# Tuning a nanobody against UPF0225 protein ECA2332

Target, ECA2332 from Gammaproteobacteria: MSESCPCCSGLQYNACCQPYLTHAATAAEPAILMRSRYTAYVKHDVDYLIATWHPDLHPEKWRESLTESCQNSQWLGLTILATSPGKIPDEGYVEFAARYISEIDSQRTEVMRERSRFLRQHNRWYYIDGVHLQTGRNEPCPCGSGKKYKKCCGQ

Starting nanobody: QGQLVESGGGLVQPGGSLRLSCADAGSGGFPYGVGWYRQAPGKERELVARIYFPIIKEYADFVKGRFTISRDNAKSTLYLQMNSLKPEDTAMYYCAKNDDTDDDYKESYWGQGTRVTVSA

The site combines the target's helical residues Tyr41, Trp62, Ser65, Leu66 and Ser69, its loop tryptophans Trp53 and Trp75, and a strand running from Asp129 to His132. The binder's CDR2 loop meets the aromatic residues, CDR1 lies along the strand, and the framework reaches target residues between Tyr100 and Val111. Numbering is sequential along each chain, not by an antibody scheme.

All structures and effects on binding are computed, not measured, and each verdict reflects how a predicted interface is rated. Every trial starts from the best design so far, called the parent sequence.

## The binding loops and the target's aromatic patch

Trial 1. Binder Lys57 forms a salt bridge with target Glu103 and a backbone hydrogen bond to Ser65, while binder Asp104 sits near the target's like-charged Asp129. What is the call on K57Y with D104E: keep, cut, or indifferent?

Result: Cut; predicted binding worsens. No reliable pose emerges. Plausibly, tyrosine forfeits the salt bridge while glutamate leaves the repulsion unresolved.

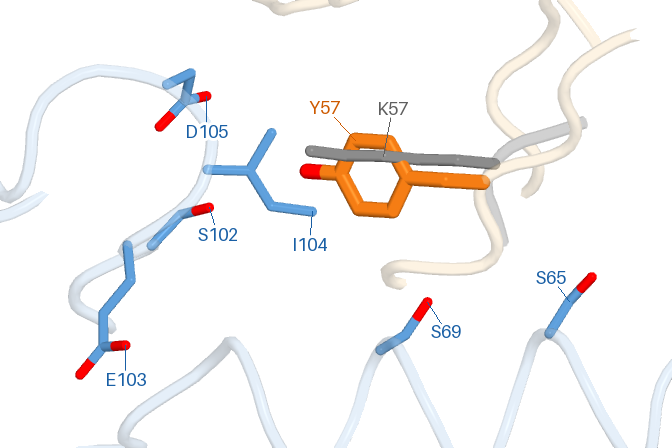
K57Y, with the old side chain gray, the new one orange, and target residues including Ser65 and Glu103 blue. Each close-up shows one of several predicted models, with close polar atoms joined by dashes; the description keeps to bonds found in a majority of the models.

Trial 2. Binder Tyr32 rests on target Asp129 and Val131, and binder Pro54 on target Tyr41, Trp53 and Met112. How do Y32F and P54G affect binding strength?

Result: Predicted strength is about the same, and the parent sequence stays. Phe32 keeps target Asp129, but Gly54 only grazes Met112. Binder Phe53 gains contact with target Trp53 and Trp62, which may compensate.

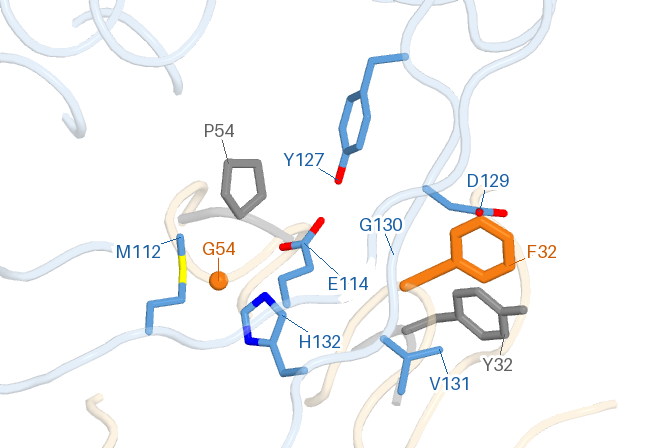
Y32F and P54G beside target Met112, Asp129 and Val131.

Trial 3. Binder Pro31 shares a backbone hydrogen bond with target His132. Binder Pro54 and Ile56 both touch target Trp53, with Ile56 also reaching Trp62 and Leu66. Suppose P31T, P54H and I56Y are present: is this a poorer binder?

Result: Yes, a far poorer one in the prediction. The binder cannot be placed with confidence; the larger rings may crowd the aromatic patch.

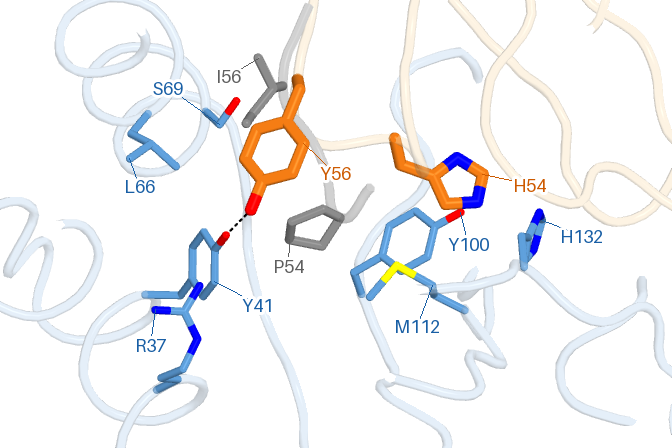
I56Y and P54H near target Tyr41, Leu66 and Met112.

Trial 4. Binder Ile55 nestles against target Tyr41, Ser69 and Trp75, while binder Tyr32 and Asp104 lie by target Asp129. Would Y32Q, I55L and D104L be a step backward?

Result: No, predicted binding stands still, and none is kept. Gln32 touches target Gly130 and Val131, Leu104 meets target Asp129, and Leu55 loses target Tyr41. Relief of charge repulsion may offset contacts lost here and in the framework.

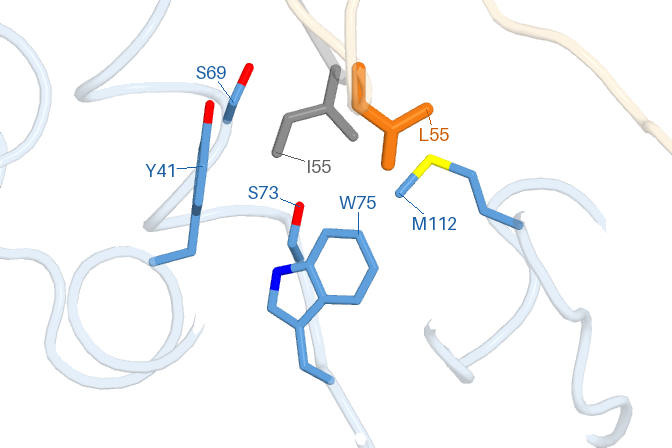
I55L among target Tyr41, Ser69 and Trp75.

Trial 5. With binder Pro31 bonded to target His132, and binder Pro54 and Ile56 against the aromatic patch, are P31D, P54Q and I56V a keep, a cut, or indifferent?

Result: Cut; modelled binding worsens. Gln54 hydrogen-bonds to target Glu114 and His132, but Asp31 loses the backbone bond and the shorter Val56 misses target Trp53. The new polar contacts apparently do not repay these losses.

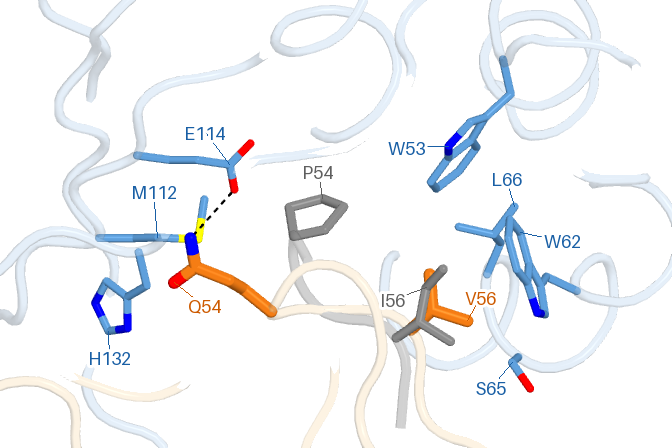
I56V and P54Q with target Trp53, Trp62, Glu114 and His132.

Trial 6. Binder Phe53 lies against target Glu114, Gly130 and His132, and binder Ile55 against target Tyr41, Ser69 and Trp75. What is the impact of F53Y and I55V?

Result: Predicted binding strength increases, and both replacements enter the parent sequence. Tyr53 retains target Gly130 and His132. Val55 keeps isoleucine's partners and its backbone bond to target Ser69, suggesting that a smaller β-branched side chain suffices. The contacts do not explain the gain itself.

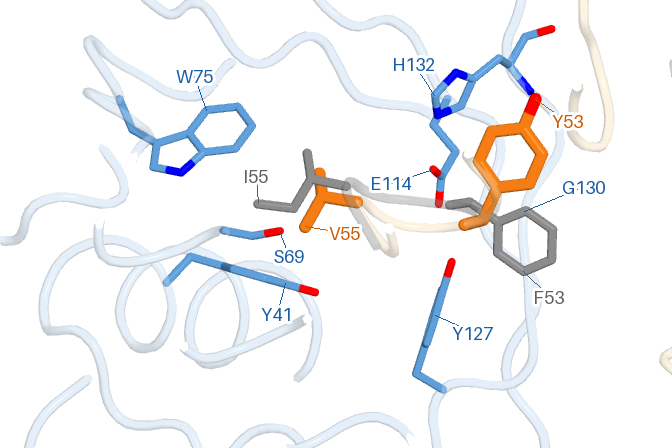
F53Y and I55V with target Tyr41, Trp75, Gly130 and His132.

## CDR1, its neighbours and the His132 strand

Trial 7. Binder Pro31 pairs with the backbone of target His132, and binder Thr101 in CDR3 brushes target Asp129. Would P31T and T101A make a poorer binder?

Result: Yes, the prediction is poorer. Thr31 keeps the bond and touches target Val131, but Ala101 has no lasting contact, and binder Tyr52 loses a hydrogen bond to target Trp62. Proline's rigidity may help shape CDR1.

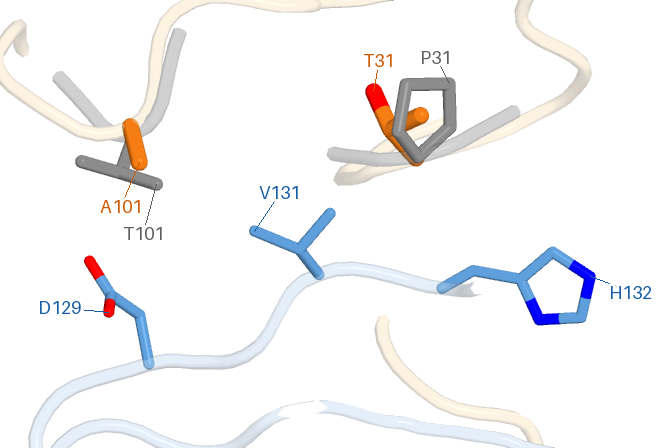
P31T and T101A beside target Asp129, Val131 and His132.

Trial 8. Binder Pro31 and Tyr53 both engage target His132. Are P31I and Y53K a step backward?

Result: Yes, predicted binding worsens sharply. Ile31 makes no stable contact, and Lys53 lies against target Trp53 and Trp62 instead. Releasing His132 at both positions probably loosens the hold on the strand.

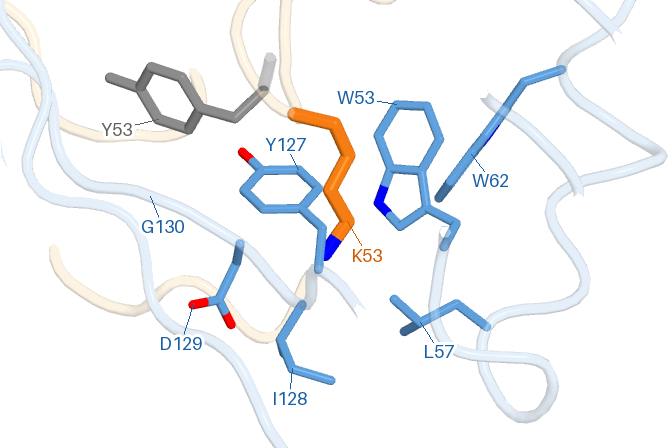
Y53K near target Trp53, Trp62 and Tyr127.

Trial 9. Binder Gly29 and Phe30 skim target Gln134 and His132 respectively, and binder Pro54 leans on target Tyr41 and Trp53. Keep, cut, or indifferent for G29S, F30K and P54G?

Result: Cut; computed binding is far worse. There is no trustworthy pose to interpret, though glycine may leave CDR2 too flexible in this combination.

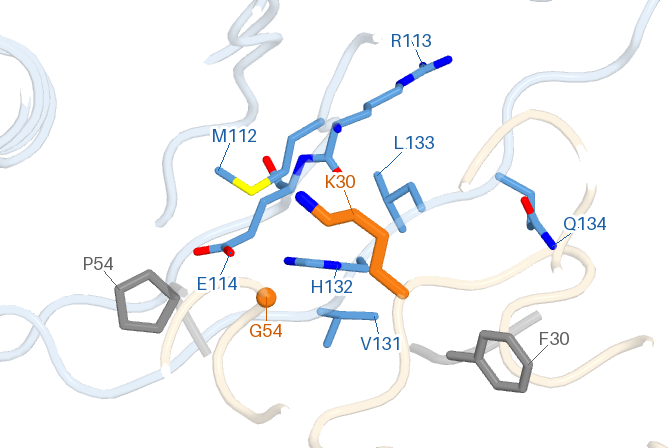
P54G and F30K laid onto the earlier design's pose, near target Met112, Val131 and His132.

Trial 10. Binder Phe30 grazes target His132, Tyr53 covers target Gly130 and His132, and Pro54 meets the aromatic patch. What do F30R, Y53S and P54G do to binding strength?

Result: Predicted strength decreases. Ser53 touches target Trp53 and hydrogen-bonds to Tyr127, but binder Arg30 and Gly54 make only glancing contact. Binder Pro31 and Tyr52 lose their hydrogen bonds, so removing adjacent rings may unsettle both loops.

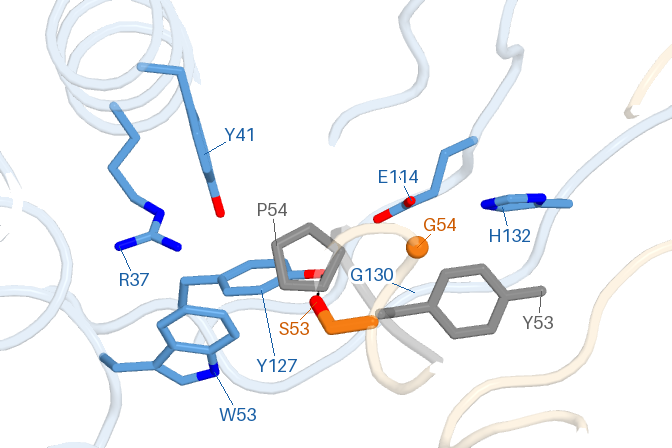
Y53S and P54G with target Tyr41, Trp53, Tyr127 and His132.

Trial 11. Binder Gly28 just reaches target Gln134, while binder Tyr52 rests against target Trp62 and hydrogen-bonds to it. Suppose G28D and Y52I are present: is the binder poorer?

Result: Yes, it is predicted to be. Asp28 still only brushes Gln134, Ile52 scarcely meets Trp62, and binder Pro31 loses its backbone bond. The missing hydrogen bonds may account for the decline in this pairing.

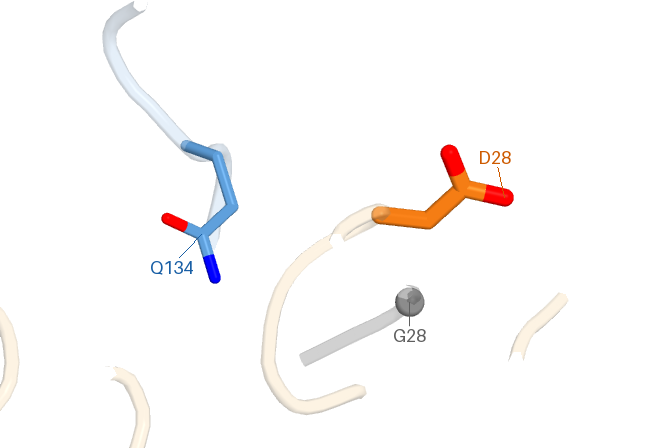
G28D beside target Gln134.

Trial 12. Binder Phe30 and Thr101 lightly touch target His132 and Asp129 respectively, and binder Tyr52 bonds to target Trp62. Would F30K, Y52I and T101P be a step backward?

Result: No, a predicted step forward, and all three join the parent sequence. Lys30 lies along target Val131 and Leu133, Ile52 contacts target Trp62, and Pro101 grazes target Asp129. Binder Tyr32 gains target Asp129 and Gly130, although binder Arg71 loses its bond to His132. Fuller coverage of the strand may be the reason. F30K and Y52I each appear in an earlier setback, so context seems to matter.

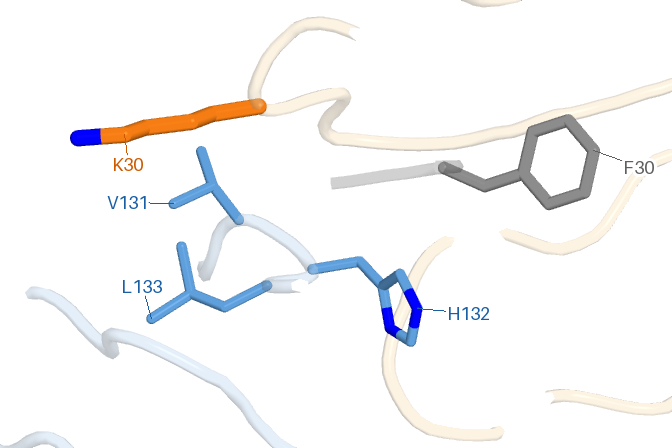
F30K with target Val131, His132 and Leu133, the old binder laid onto the new pose.

Trial 13. Binder Gly28 and Gly29 sit at the rim, brushing target Gln134 and His132 respectively. What is the call on G28D with G29S?

Result: Indifferent; predicted binding is flat, and the parent sequence stays. Asp28 has no consistent partner and Ser29 still only skims His132, so these side chains probably contribute little directly.

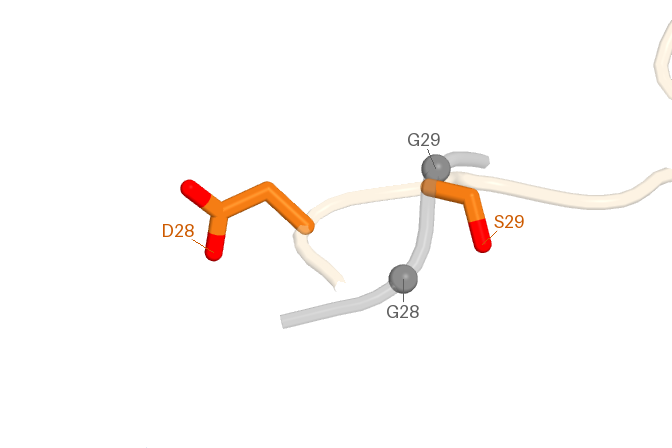
G29S and G28D, with no target residue close enough to be drawn.

## Around target Asp129, Glu103 and Trp62

Trial 14. Binder Tyr32 spans target Asp129, Gly130 and Val131, and binder Lys57 pairs with target Glu103. How do Y32N and K57Y affect binding strength?

Result: Predicted strength falls steeply, and no dependable pose is found. Losing both a broad side chain on the strand and the salt bridge is a likely cause.

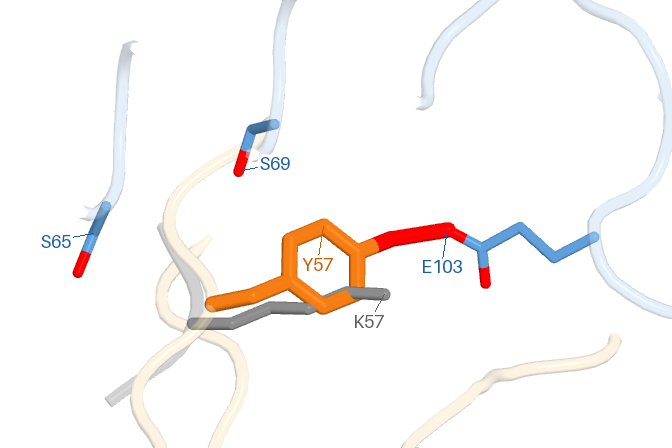
K57Y near target Ser65, Ser69 and Glu103.

Trial 15. Binder Tyr32 covers the strand, while binder Glu58 hydrogen-bonds to target Trp62. With Y32N and E58M, would the binder be poorer?

Result: Yes, far poorer as modelled, with its placement again uncertain. Methionine is a poor substitute for glutamate as a hydrogen-bond acceptor, and asparagine may be too short for the strand. Neither is tested alone.

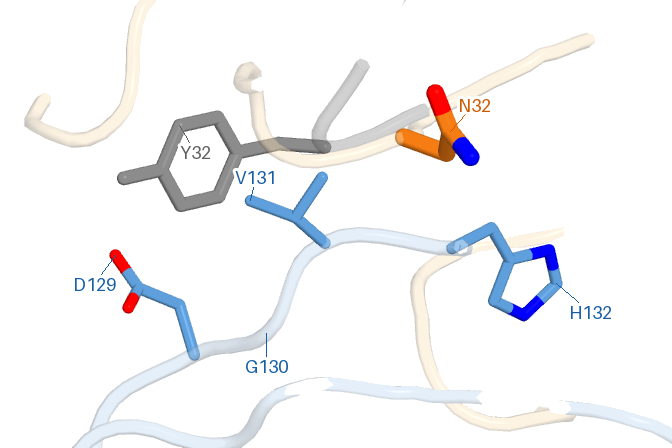
Y32N beside target Asp129, Gly130, Val131 and His132.

Trial 16. Binder Ile52 touches target Trp62, and binder Ile56 fits among target Trp53, Trp62, Ser65 and Leu66. Are I52L and I56L a step backward?

Result: Yes, predicted binding worsens. Leu52 loses regular contact, and Leu56 no longer reaches target Ser65. Leucine matches isoleucine in size, so the position of the branch probably matters.

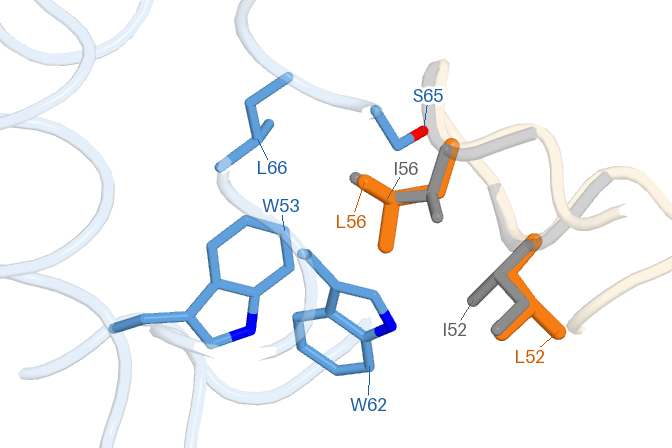
I56L and I52L with target Trp53, Trp62, Ser65 and Leu66.

## CDR1 and CDR3

Trial 17. Binder Gly29 skims target His132, and binder Asn98 has no stable target contact. Keep, cut, or indifferent for G29S with N98F?

Result: Keep; predicted binding improves, and both enter the parent sequence. Neither new residue adds a contact. Binder Pro101 settles against target Asp129 while binder Ile52 leaves target Trp62. Phe98 may reshape CDR3, but the contacts give no clear explanation.

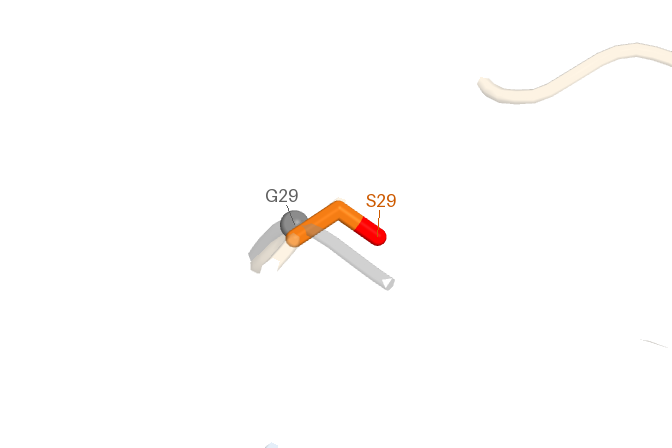
G29S, with no target residue near enough to show.

Trial 18. Binder Gly28 brushes target Gln134, Pro31 bonds to target His132, and binder Lys106 has no regular target partner. What is the impact of G28D, P31V and K106D?

Result: Predicted binding strength decreases. Val31 keeps the backbone bond, neither aspartate engages the target, and binder Asp24 loses its hydrogen bond to target Gln134. Lost proline rigidity or added negative charge could be responsible.

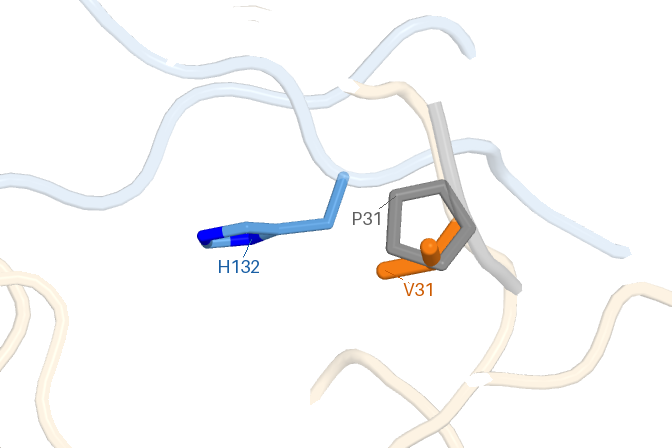
P31V beside target His132.

## The whole interface

The best design comes from trial 17 and carries G29S, F30K, Y52I, F53Y, I55V, N98F and T101P. It is predicted to bind far better than the starting nanobody, through a confidently modelled interface.

Final sequence: QGQLVESGGGLVQPGGSLRLSCADAGSGSKPYGVGWYRQAPGKERELVARIIYPVIKEYADFVKGRFTISRDNAKSTLYLQMNSLKPEDTAMYYCAKFDDPDDDYKESYWGQGTRVTVSA

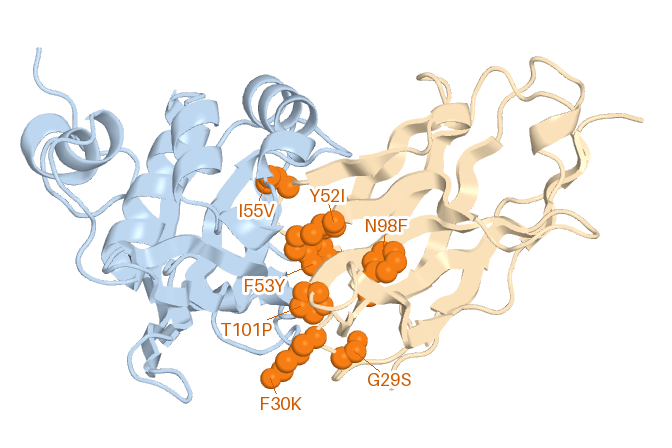
The final complex, with the target pale blue, the binder pale orange, and side chains that differ from the start as orange spheres.

What does this target want from a binder? Because every trial combines replacements, the preferences at single positions are inferences. In the binder's CDR2, the predictions favor an aromatic residue at 53 against target His132, proline at 54, and β-branched Val55 and Ile56 against the aromatic patch. Beside them, they favor binder Lys57 opposite target Glu103, and a hydrogen-bond acceptor, Glu58, at target Trp62.

Along the target's strand, they favor a long side chain such as binder Lys30, the rigid Pro31 with its backbone bond, and a broad residue such as Tyr32, though phenylalanine and glutamine are tolerated there in the combinations tried. The unedited framework, notably binder Arg71, Asp72, Asn73 and Tyr79, supplies a further modelled foothold.

The predictions disfavor combinations that replace binder Pro31, remove the ring at 53, alter Ile56, put asparagine at 32, or give up the charged side chains at 57 and 58.